Target, a bacterial Nif11 domain-containing protein: MEREAFERFRQRVLEDTALQKALRDTPDTATFLARAVALGAAQGCHFTAEDVQEALREARRAWRERWI

Starting nanobody, numbered sequentially along the chain: QVQLVETGGGLVQPGGSLRLSCAASGFSLIFLIVGWARQVPGKGLEWVSYIDQLKEAFYQSSVKGRFTISRDNAKSTVYLQMNSLKPEDTAVYYCARDGGSYYGGSYYYGEDYWGQGTQVTVSS

Backbone model:
């Protein structure tokens, strides 16, 4: 489970405008995920697209539980 | 400072359309969920729509097919296109973002951030 690596990467993105710009304007989901994985690896944060999708699904579920 | 500002509300006739905007400042929308809720007169707050970090959109059943949520990460803005408006859509519409954060490598709930709201009135 590479969830912790993705979570570290998310934090770095929140703090780094260059990473934000690199992820900001992707044309589709596949490109966004591939870029996140590549940028993560460059930051020493090794995770897969599946790890990202699982993490985001968890955040989405938690959101729904707060609102619905 | 983190801010969300809703614009685009107004008075419109039944069957009309409005486009709401939620402009974010002080933070990036990347990896964040953003959504819309509404306060209907005489009722509680109800969710309307949200868009996740991968641009997947979700809708309350009463608005599905009529409302479209989208996000423009370059402009730090989320939109709600409201078509085929009905009198029951009359409400103050609020934009909100996920207030959760990472702490020690784990995701934790936080208080979601809210805008001040924009009034939508659908009346003949």
């Amino acid at each position: 489970m590479e969830r912790e690596a993705f979570e570290r990467f998310r934090q770095r993105v929140l703090e780094d405008t260059a990473l934000q710009k690199a992820l900001r304007d992707t044309p589709d989901t596949a490109t966004f995920l591939a870029r996140a994985v590549a940028l993560g690896a460059a930051q020493g944060c090794h995770f897969t697209a599946e790890d990202v999708q699982e993490a985001l699904r968890e955040a989405r579920r938690a959101w729904r539980e707060r609102w619905i | 400072q983190v801010q969300l500002v809703e614009t685009g509300g107004g008075l419109v006739q039944p069957g009309g359309s409005l486009r709401l905007s939620c402009a974010a400042s002080g933070f990036s929308l990347i990896f964040l969920i953003v959504g819309w809720a509404r306060q209907v007169p005489g009722k509680g707050l109800e969710w309307v729509s949200y868009i996740d970090q991968l641009k997947e959109a979700f809708y309350q059943s009463s608005v599905k097919g009529r409302f479209t949520i989208s996000r423009d990460n370059a402009k730090s803005t989320v939109y709600l296109q409201m078509n085929s408006l009905k009198p029951e859509d009359t409400a103050v519409y609020y934009c909100a973002r996920d207030g959760g954060s990472y702490y020690g490598g784990s995701y934790y709930y936080g208080e979601d951030y809210w805008g001040q709201g924009t009034q939508v009135t659908v009346s003949s």

All structures and binding outcomes here are computed rather than measured.

## Round 1: D52→S, Y107→W

If the binder swaps D52→S and Y107→W go ahead, the starting sequence is predicted to be roughly matched. Serine gives up the salt bridge from binder D52 to target R60, while tryptophan rests against target A59 as the tyrosine does. Either the bridge matters little or the larger ring compensates. The starting design remains the parent sequence.

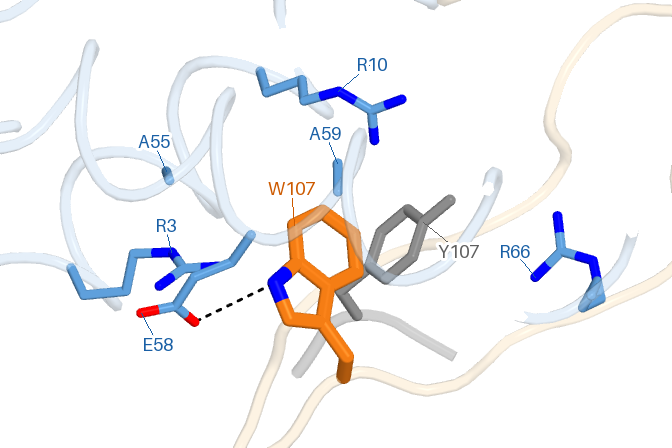
Y107→W, with the old side chain in gray, the new one in orange and target residues including A55, E58 and A59 in blue. Here and below, any dashes link polar atoms that lie close in one sampled model; some don't hold up in repeat predictions, and the text doesn't count them.

## Round 2: D112→R

Entry for D112→R: essentially no predicted change from the parent sequence. A salt bridge with target R66 gives way to neighbouring positive charges, but the long arginine also lies against target R66 and W67. The added packing may offset the repulsion. The swap is set aside.

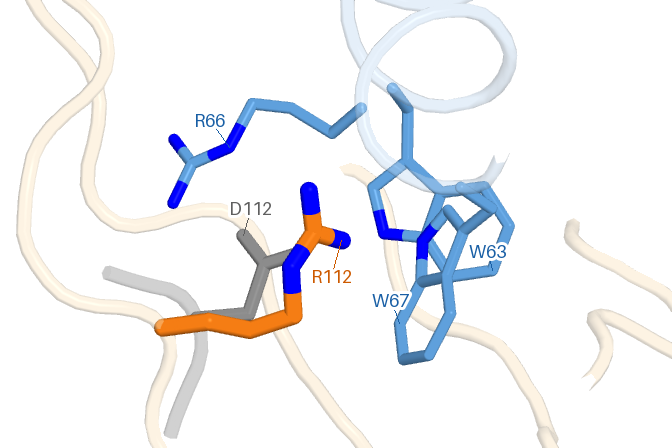
D112→R beside target W63, R66 and W67.

## Round 3: F27→T, I30→L, S106→N, D112→R

Under F27→T, I30→L, S106→N and D112→R, predicted binding is better. In CDR1, binder L30 keeps the isoleucine's contacts with target V13, Q20, L23 and F32 but lets go of R24. Binder R112 again meets target W67, and positions 27 and 106 make no lasting contact before or after.

Since D112→R alone is neutral, the gain probably involves the other swaps, perhaps through leucine's fit to a largely nonpolar patch. All four enter the parent sequence.

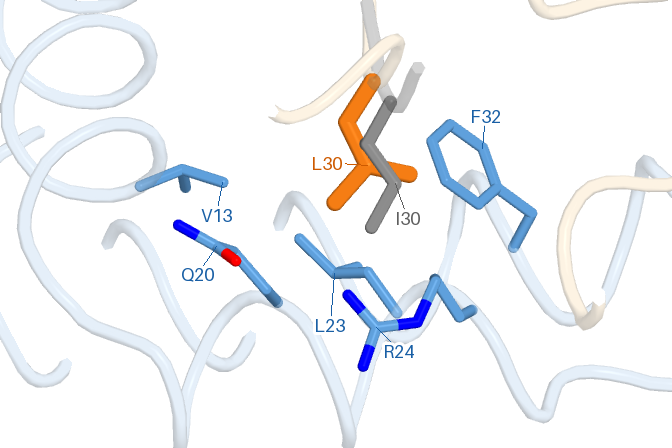
I30→L among target V13, Q20, L23, R24 and F32.

## Round 4: L30→F, L54→G, R97→K, D98→T

If we introduce L30→F, L54→G, R97→K and D98→T, we can expect looser binding. The variant cannot be placed reliably on the target, so only the old contacts offer clues. Binder L54 sits against target T29, L33 and L56, and binder D98 touches target W63 and pairs with R66. Glycine cannot supply that packing, nor threonine that charge, but the cause is uncertain. The parent sequence stands.

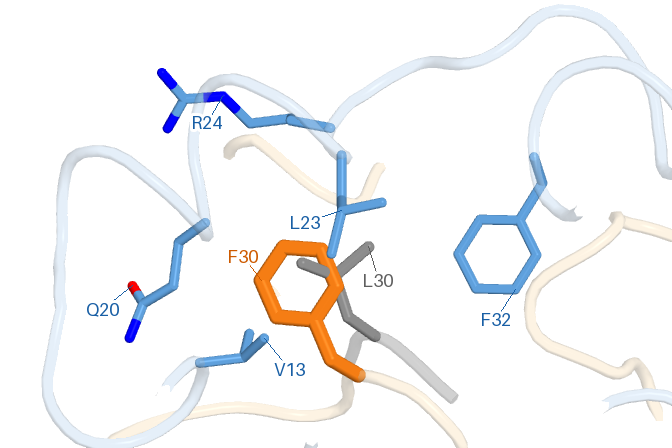
L30→F with target V13, Q20, L23, R24 and F32.

## Round 5: L30→F, I33→V, G35→M, Y107→T

If L30→F, I33→V, G35→M and Y107→T go ahead, the parent sequence is predicted to remain the better binder. Binder F30 trades target F32 for R24, and T107 loses the tyrosine's contact with target A62. Binder V33 keeps the same partners, while M35 reaches target W63 and W67. That added packing apparently fails to make up for the other changes, and the set is dropped.

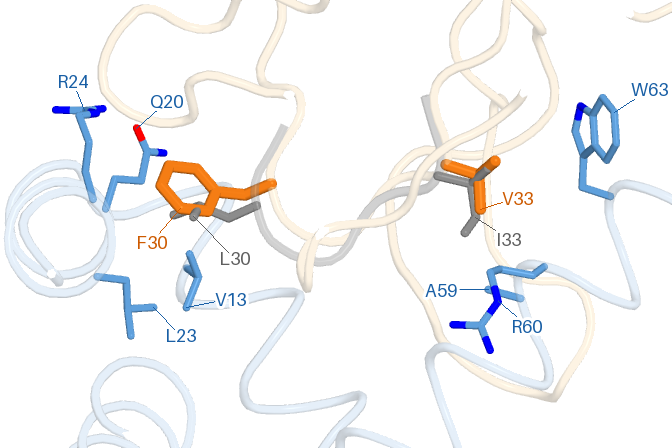
L30→F and I33→V with target residues including V13, L23, A59 and W63.

## Round 6: F31→N, E56→K

Entry for F31→N and E56→K: a predicted regression from the parent sequence, with no dependable model of the complex. Binder F31 normally nestles among target F6, F9, L23, F32, A36 and V52, a hydrophobic pocket ill suited to a small polar amide. Binder E56 lies against target R60, where lysine would bring a like charge. Either could hurt, and neither is kept.

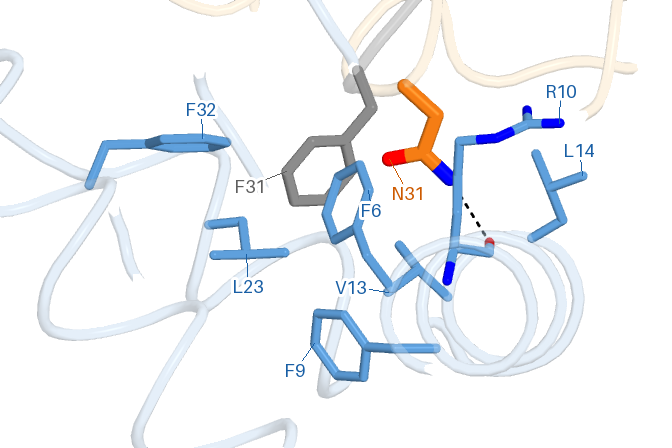
F31→N amid target residues including F6, F9, L23 and F32.

## Round 7: F58→Y, Y109→R

Under F58→Y and Y109→R, modelled binding is worse. Binder Y58 stays against target R60 and adds a hydrogen bond to it. Binder R109 still touches target R66, but now carries a positive charge there. Elsewhere, binder F31 slips from target A36 and V52. The charge or the reduced pocket contact may outweigh the new bond. The parent sequence is unchanged.

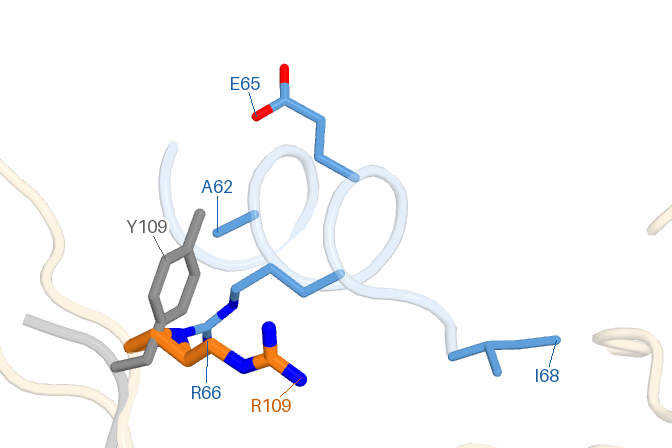
Y109→R near target A62, E65, R66 and I68.

## Round 8: L32→Q

If we introduce L32→Q, we can expect binding to hold about steady. Leucine and glutamine both merely graze target R10, which suggests that the leucine offers little to lose and the glutamine finds nothing new. The swap is not carried forward.

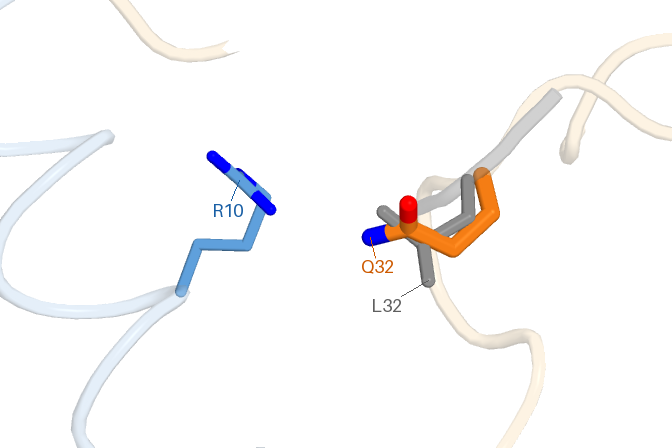
L32→Q next to target R10.

## Round 9: L32→Y

If L32→Y goes ahead, the parent sequence is predicted to be outperformed. Where leucine only brushes target R10, tyrosine lies against R10 and L14 and hydrogen-bonds to Q11. The backbone of binder F31 also bonds to target R10, and binder Y102 gains contact with target F6 and R10.

A broad ring with a polar tip seems to provide reach and surface that leucine and glutamine lack. Y32 joins the parent sequence.

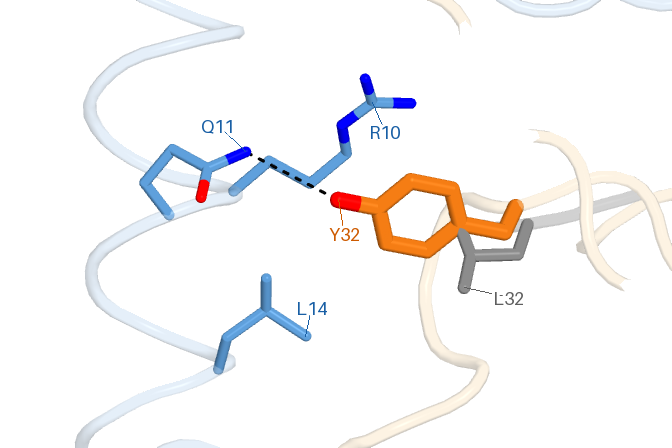
L32→Y with target R10, Q11 and L14.

## Round 10: Y103→D

Entry for Y103→D: a large predicted regression from the parent sequence. The tyrosine hardly meets target E4, but aspartate puts a negative charge close to that glutamate. Binder Y32 loses its bond to target Q11, and binder Y102 its packing on target R10. Repulsion at the edge plausibly unsettles these neighbours. Y103 stays.

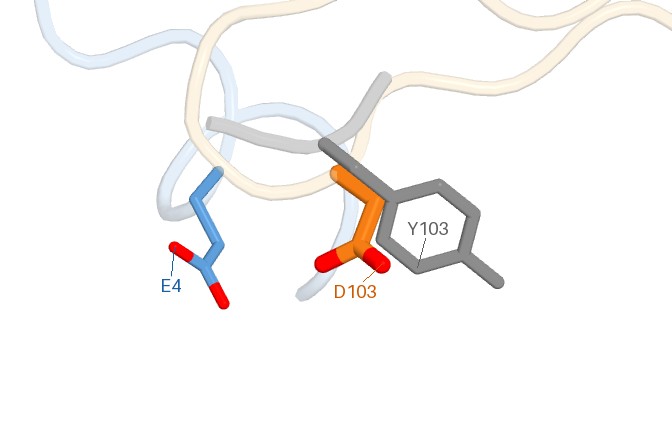
Y103→D beside target E4.

## Round 11: T27→W, Y102→W

Under T27→W and Y102→W, computed binding is far worse. Binder W27 finds no stable partner. W102 retains much of the tyrosine's packing, but exchanges target E7 for A59 and hydrogen-bonds to target E58 instead of the A55 backbone. Binder Y32 also loses its bond to target Q11. The site may prefer tyrosine's shape and hydroxyl, though the swaps are not tested separately. Both are discarded.

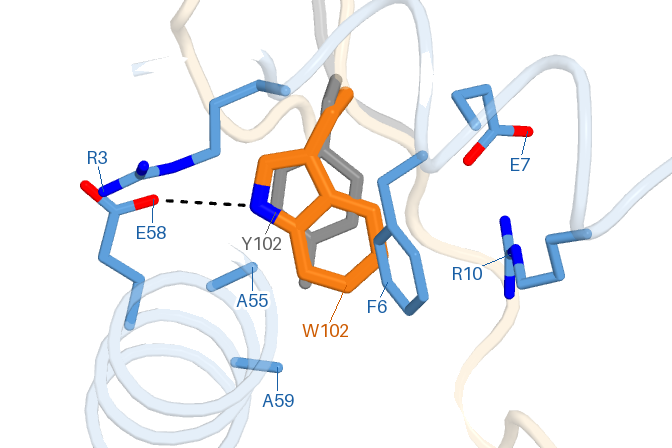
Y102→W among target residues including E7, R10, A55 and E58.

## Round 12: K55→G, Y109→S

If we introduce K55→G and Y109→S, we can expect much tighter binding. The direct contacts do not explain it. Binder position 55 has no steady partner in either form, and S109 gives up the tyrosine's hydrogen bond to target E65 and most of its contact with A62 and R66.

Elsewhere, binder Q53 gains packing and a hydrogen bond at target L56, and binder Y50 reaches target W67. Smaller residues may let CDR2 and CDR3 settle more favourably. Both swaps pass into the parent sequence.

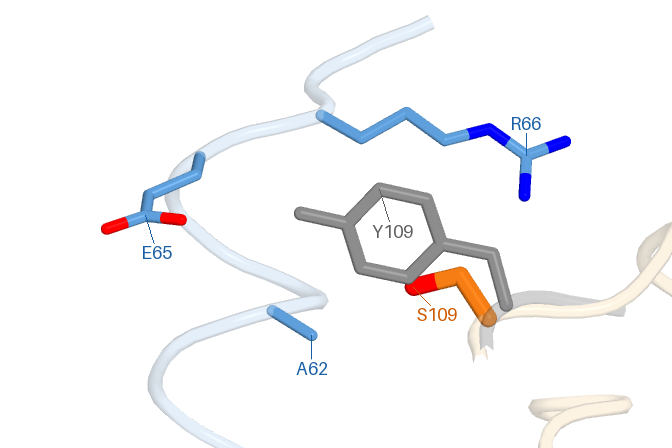
Y109→S with target A62, E65 and R66.

## Round 13: Y102→R, Y107→L

If Y102→R and Y107→L go ahead, the parent sequence is predicted to be by far the better binder. Binder Y102 lies among target R3, F6, E7, R10 and A55, with hydrogen bonds to E7 and A55. Arginine holds none of these, perhaps because the target's own arginines repel it. Binder L107 keeps target A59 and picks up E7, but loses E58 and A62. Both tyrosines are retained.

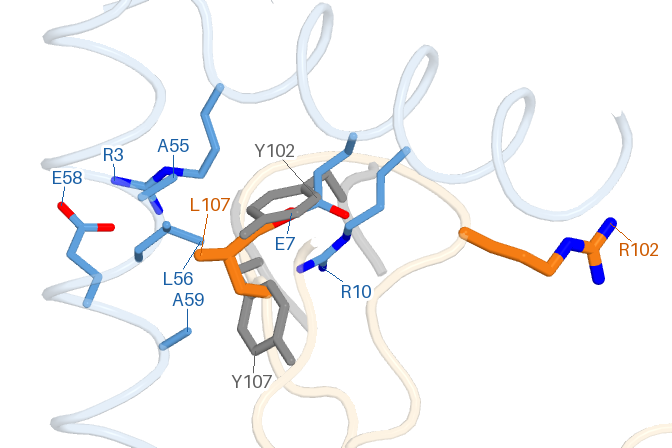
Y102→R and Y107→L near target R3, E7, R10, A55 and A59, with the old binder laid onto the new pose.

## Round 14: T27→A, Y50→M, A96→G, G100→R

Entry for T27→A, Y50→M, A96→G and G100→R: a steep predicted regression from the parent sequence. The binder shifts on the target. Its R100 lacks the glycine's backbone hydrogen bond to target R10, and its Y32 loses hold of that same arginine. Binder M50 trades target W67 for R60, while positions 27 and 96 lose only glancing contacts. Disruption around target R10 is one plausible cause, and none of the four is kept.

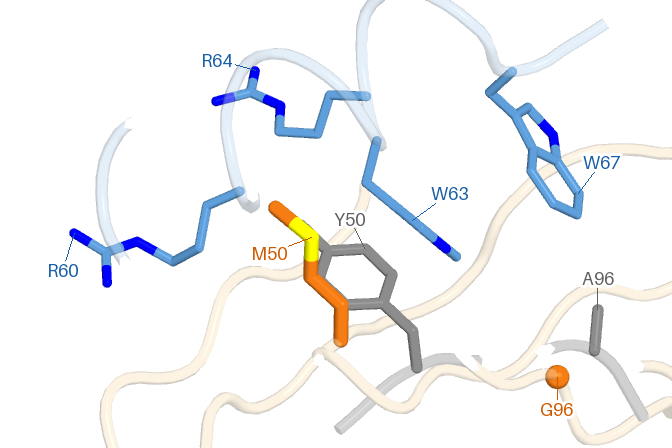
Y50→M and A96→G with target R60, W63, R64 and W67.

## Round 15: G100→D

Under G100→D, predicted binding is far worse. Aspartate might seem a natural partner for target R10, yet it only skims target L14. The backbone bond to R10 disappears, as do the bonds from binder Y32 to target R10 and Q11. Since variants with either charge lose the backbone bond, the loop probably needs glycine's small size or flexibility. The parent sequence keeps G100.

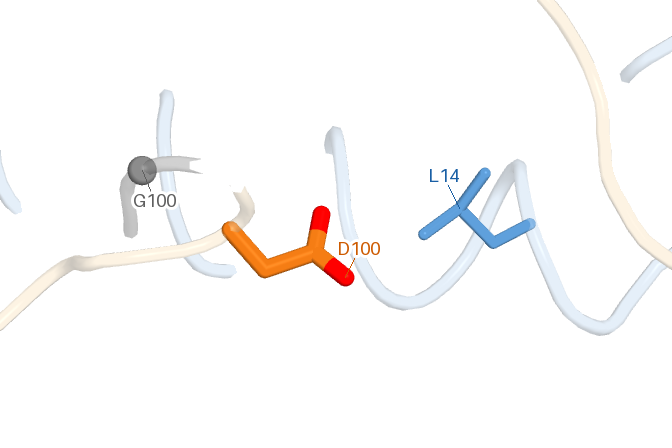
G100→D beside target L14, with the old binder superimposed on the new pose.

## Round 16: D52→T, L54→I, G100→H, R112→H

If we introduce D52→T, L54→I, G100→H and R112→H, we can expect much looser binding. Binder T52 cannot form the salt bridge to target R60, and I54 keeps target T29 but loses F32 and L56. Binder H100 forfeits the backbone bond to target R10, while H112 lacks the arginine's bonds to the backbone of target W63, R66 and W67. Each swap gives something up, so none can be singled out. The parent sequence stands.

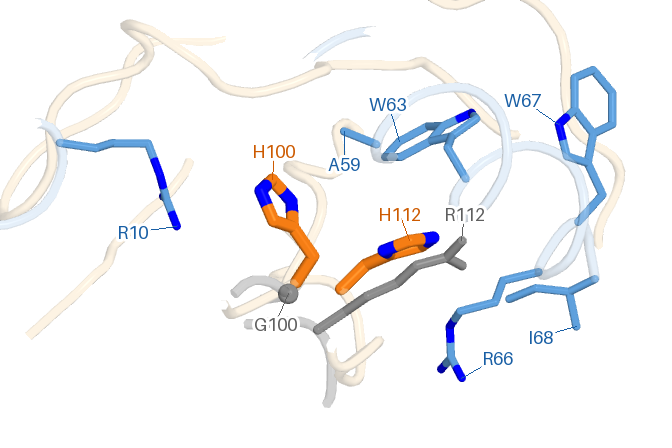
R112→H and G100→H with target residues including R10, W63, R66 and W67.

## The resulting design

The best design overall is the parent sequence from round 12, which is predicted to bind far better than the start. It carries F27→T, I30→L, L32→Y, K55→G, S106→N, Y109→S and D112→R, and its interface is modelled with confidence.

Final sequence: QVQLVETGGGLVQPGGSLRLSCAASGTSLLFYIVGWARQVPGKGLEWVSYIDQLGEAFYQSSVKGRFTISRDNAKSTVYLQMNSLKPEDTAVYYCARDGGSYYGGNYYSGERYWGQGTQVTVSS

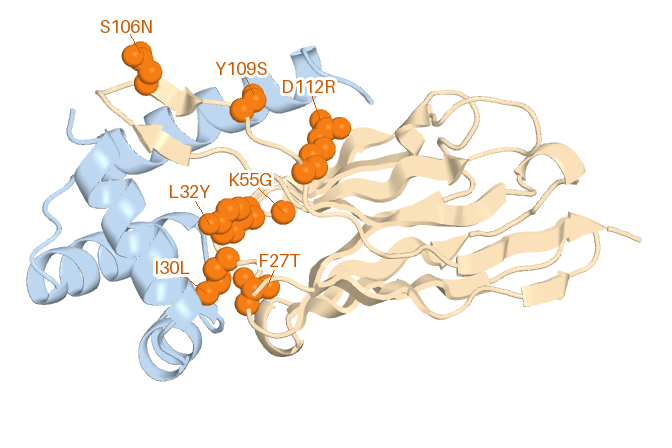
The whole final complex, with the target in pale blue, the binder in pale orange and side chains that differ from the start as orange spheres.

## What this target wants

The predictions favor nonpolar side chains against the target's hydrophobic patch, with binder F31 in the pocket of target F6, F9, L23 and F32, flanked by binder L30 and L54. Binder I33, W47 and Y50 cover a second surface around target W63 and W67.

Around target R10, they favor tyrosines at binder positions 32 and 102, which both pack and hydrogen-bond, and glycine at 100. Single swaps support Y32 and G100, whereas the case for Y102 rests on paired swaps. Small residues at binder 55 and 109 are favored as a pair. Binder D52 and R112 make polar contacts in the final model, although the early rounds show no clear preference at either position.

The predictions argue against a negative charge at binder 103 near target E4, and against adding a side chain at 100. Less certainly, they disfavor a polar residue at binder 31, phenylalanine at 30 and replacing L54. New contacts elsewhere appear to be poor compensation when the binder's hold on target R10 and Q11 loosens.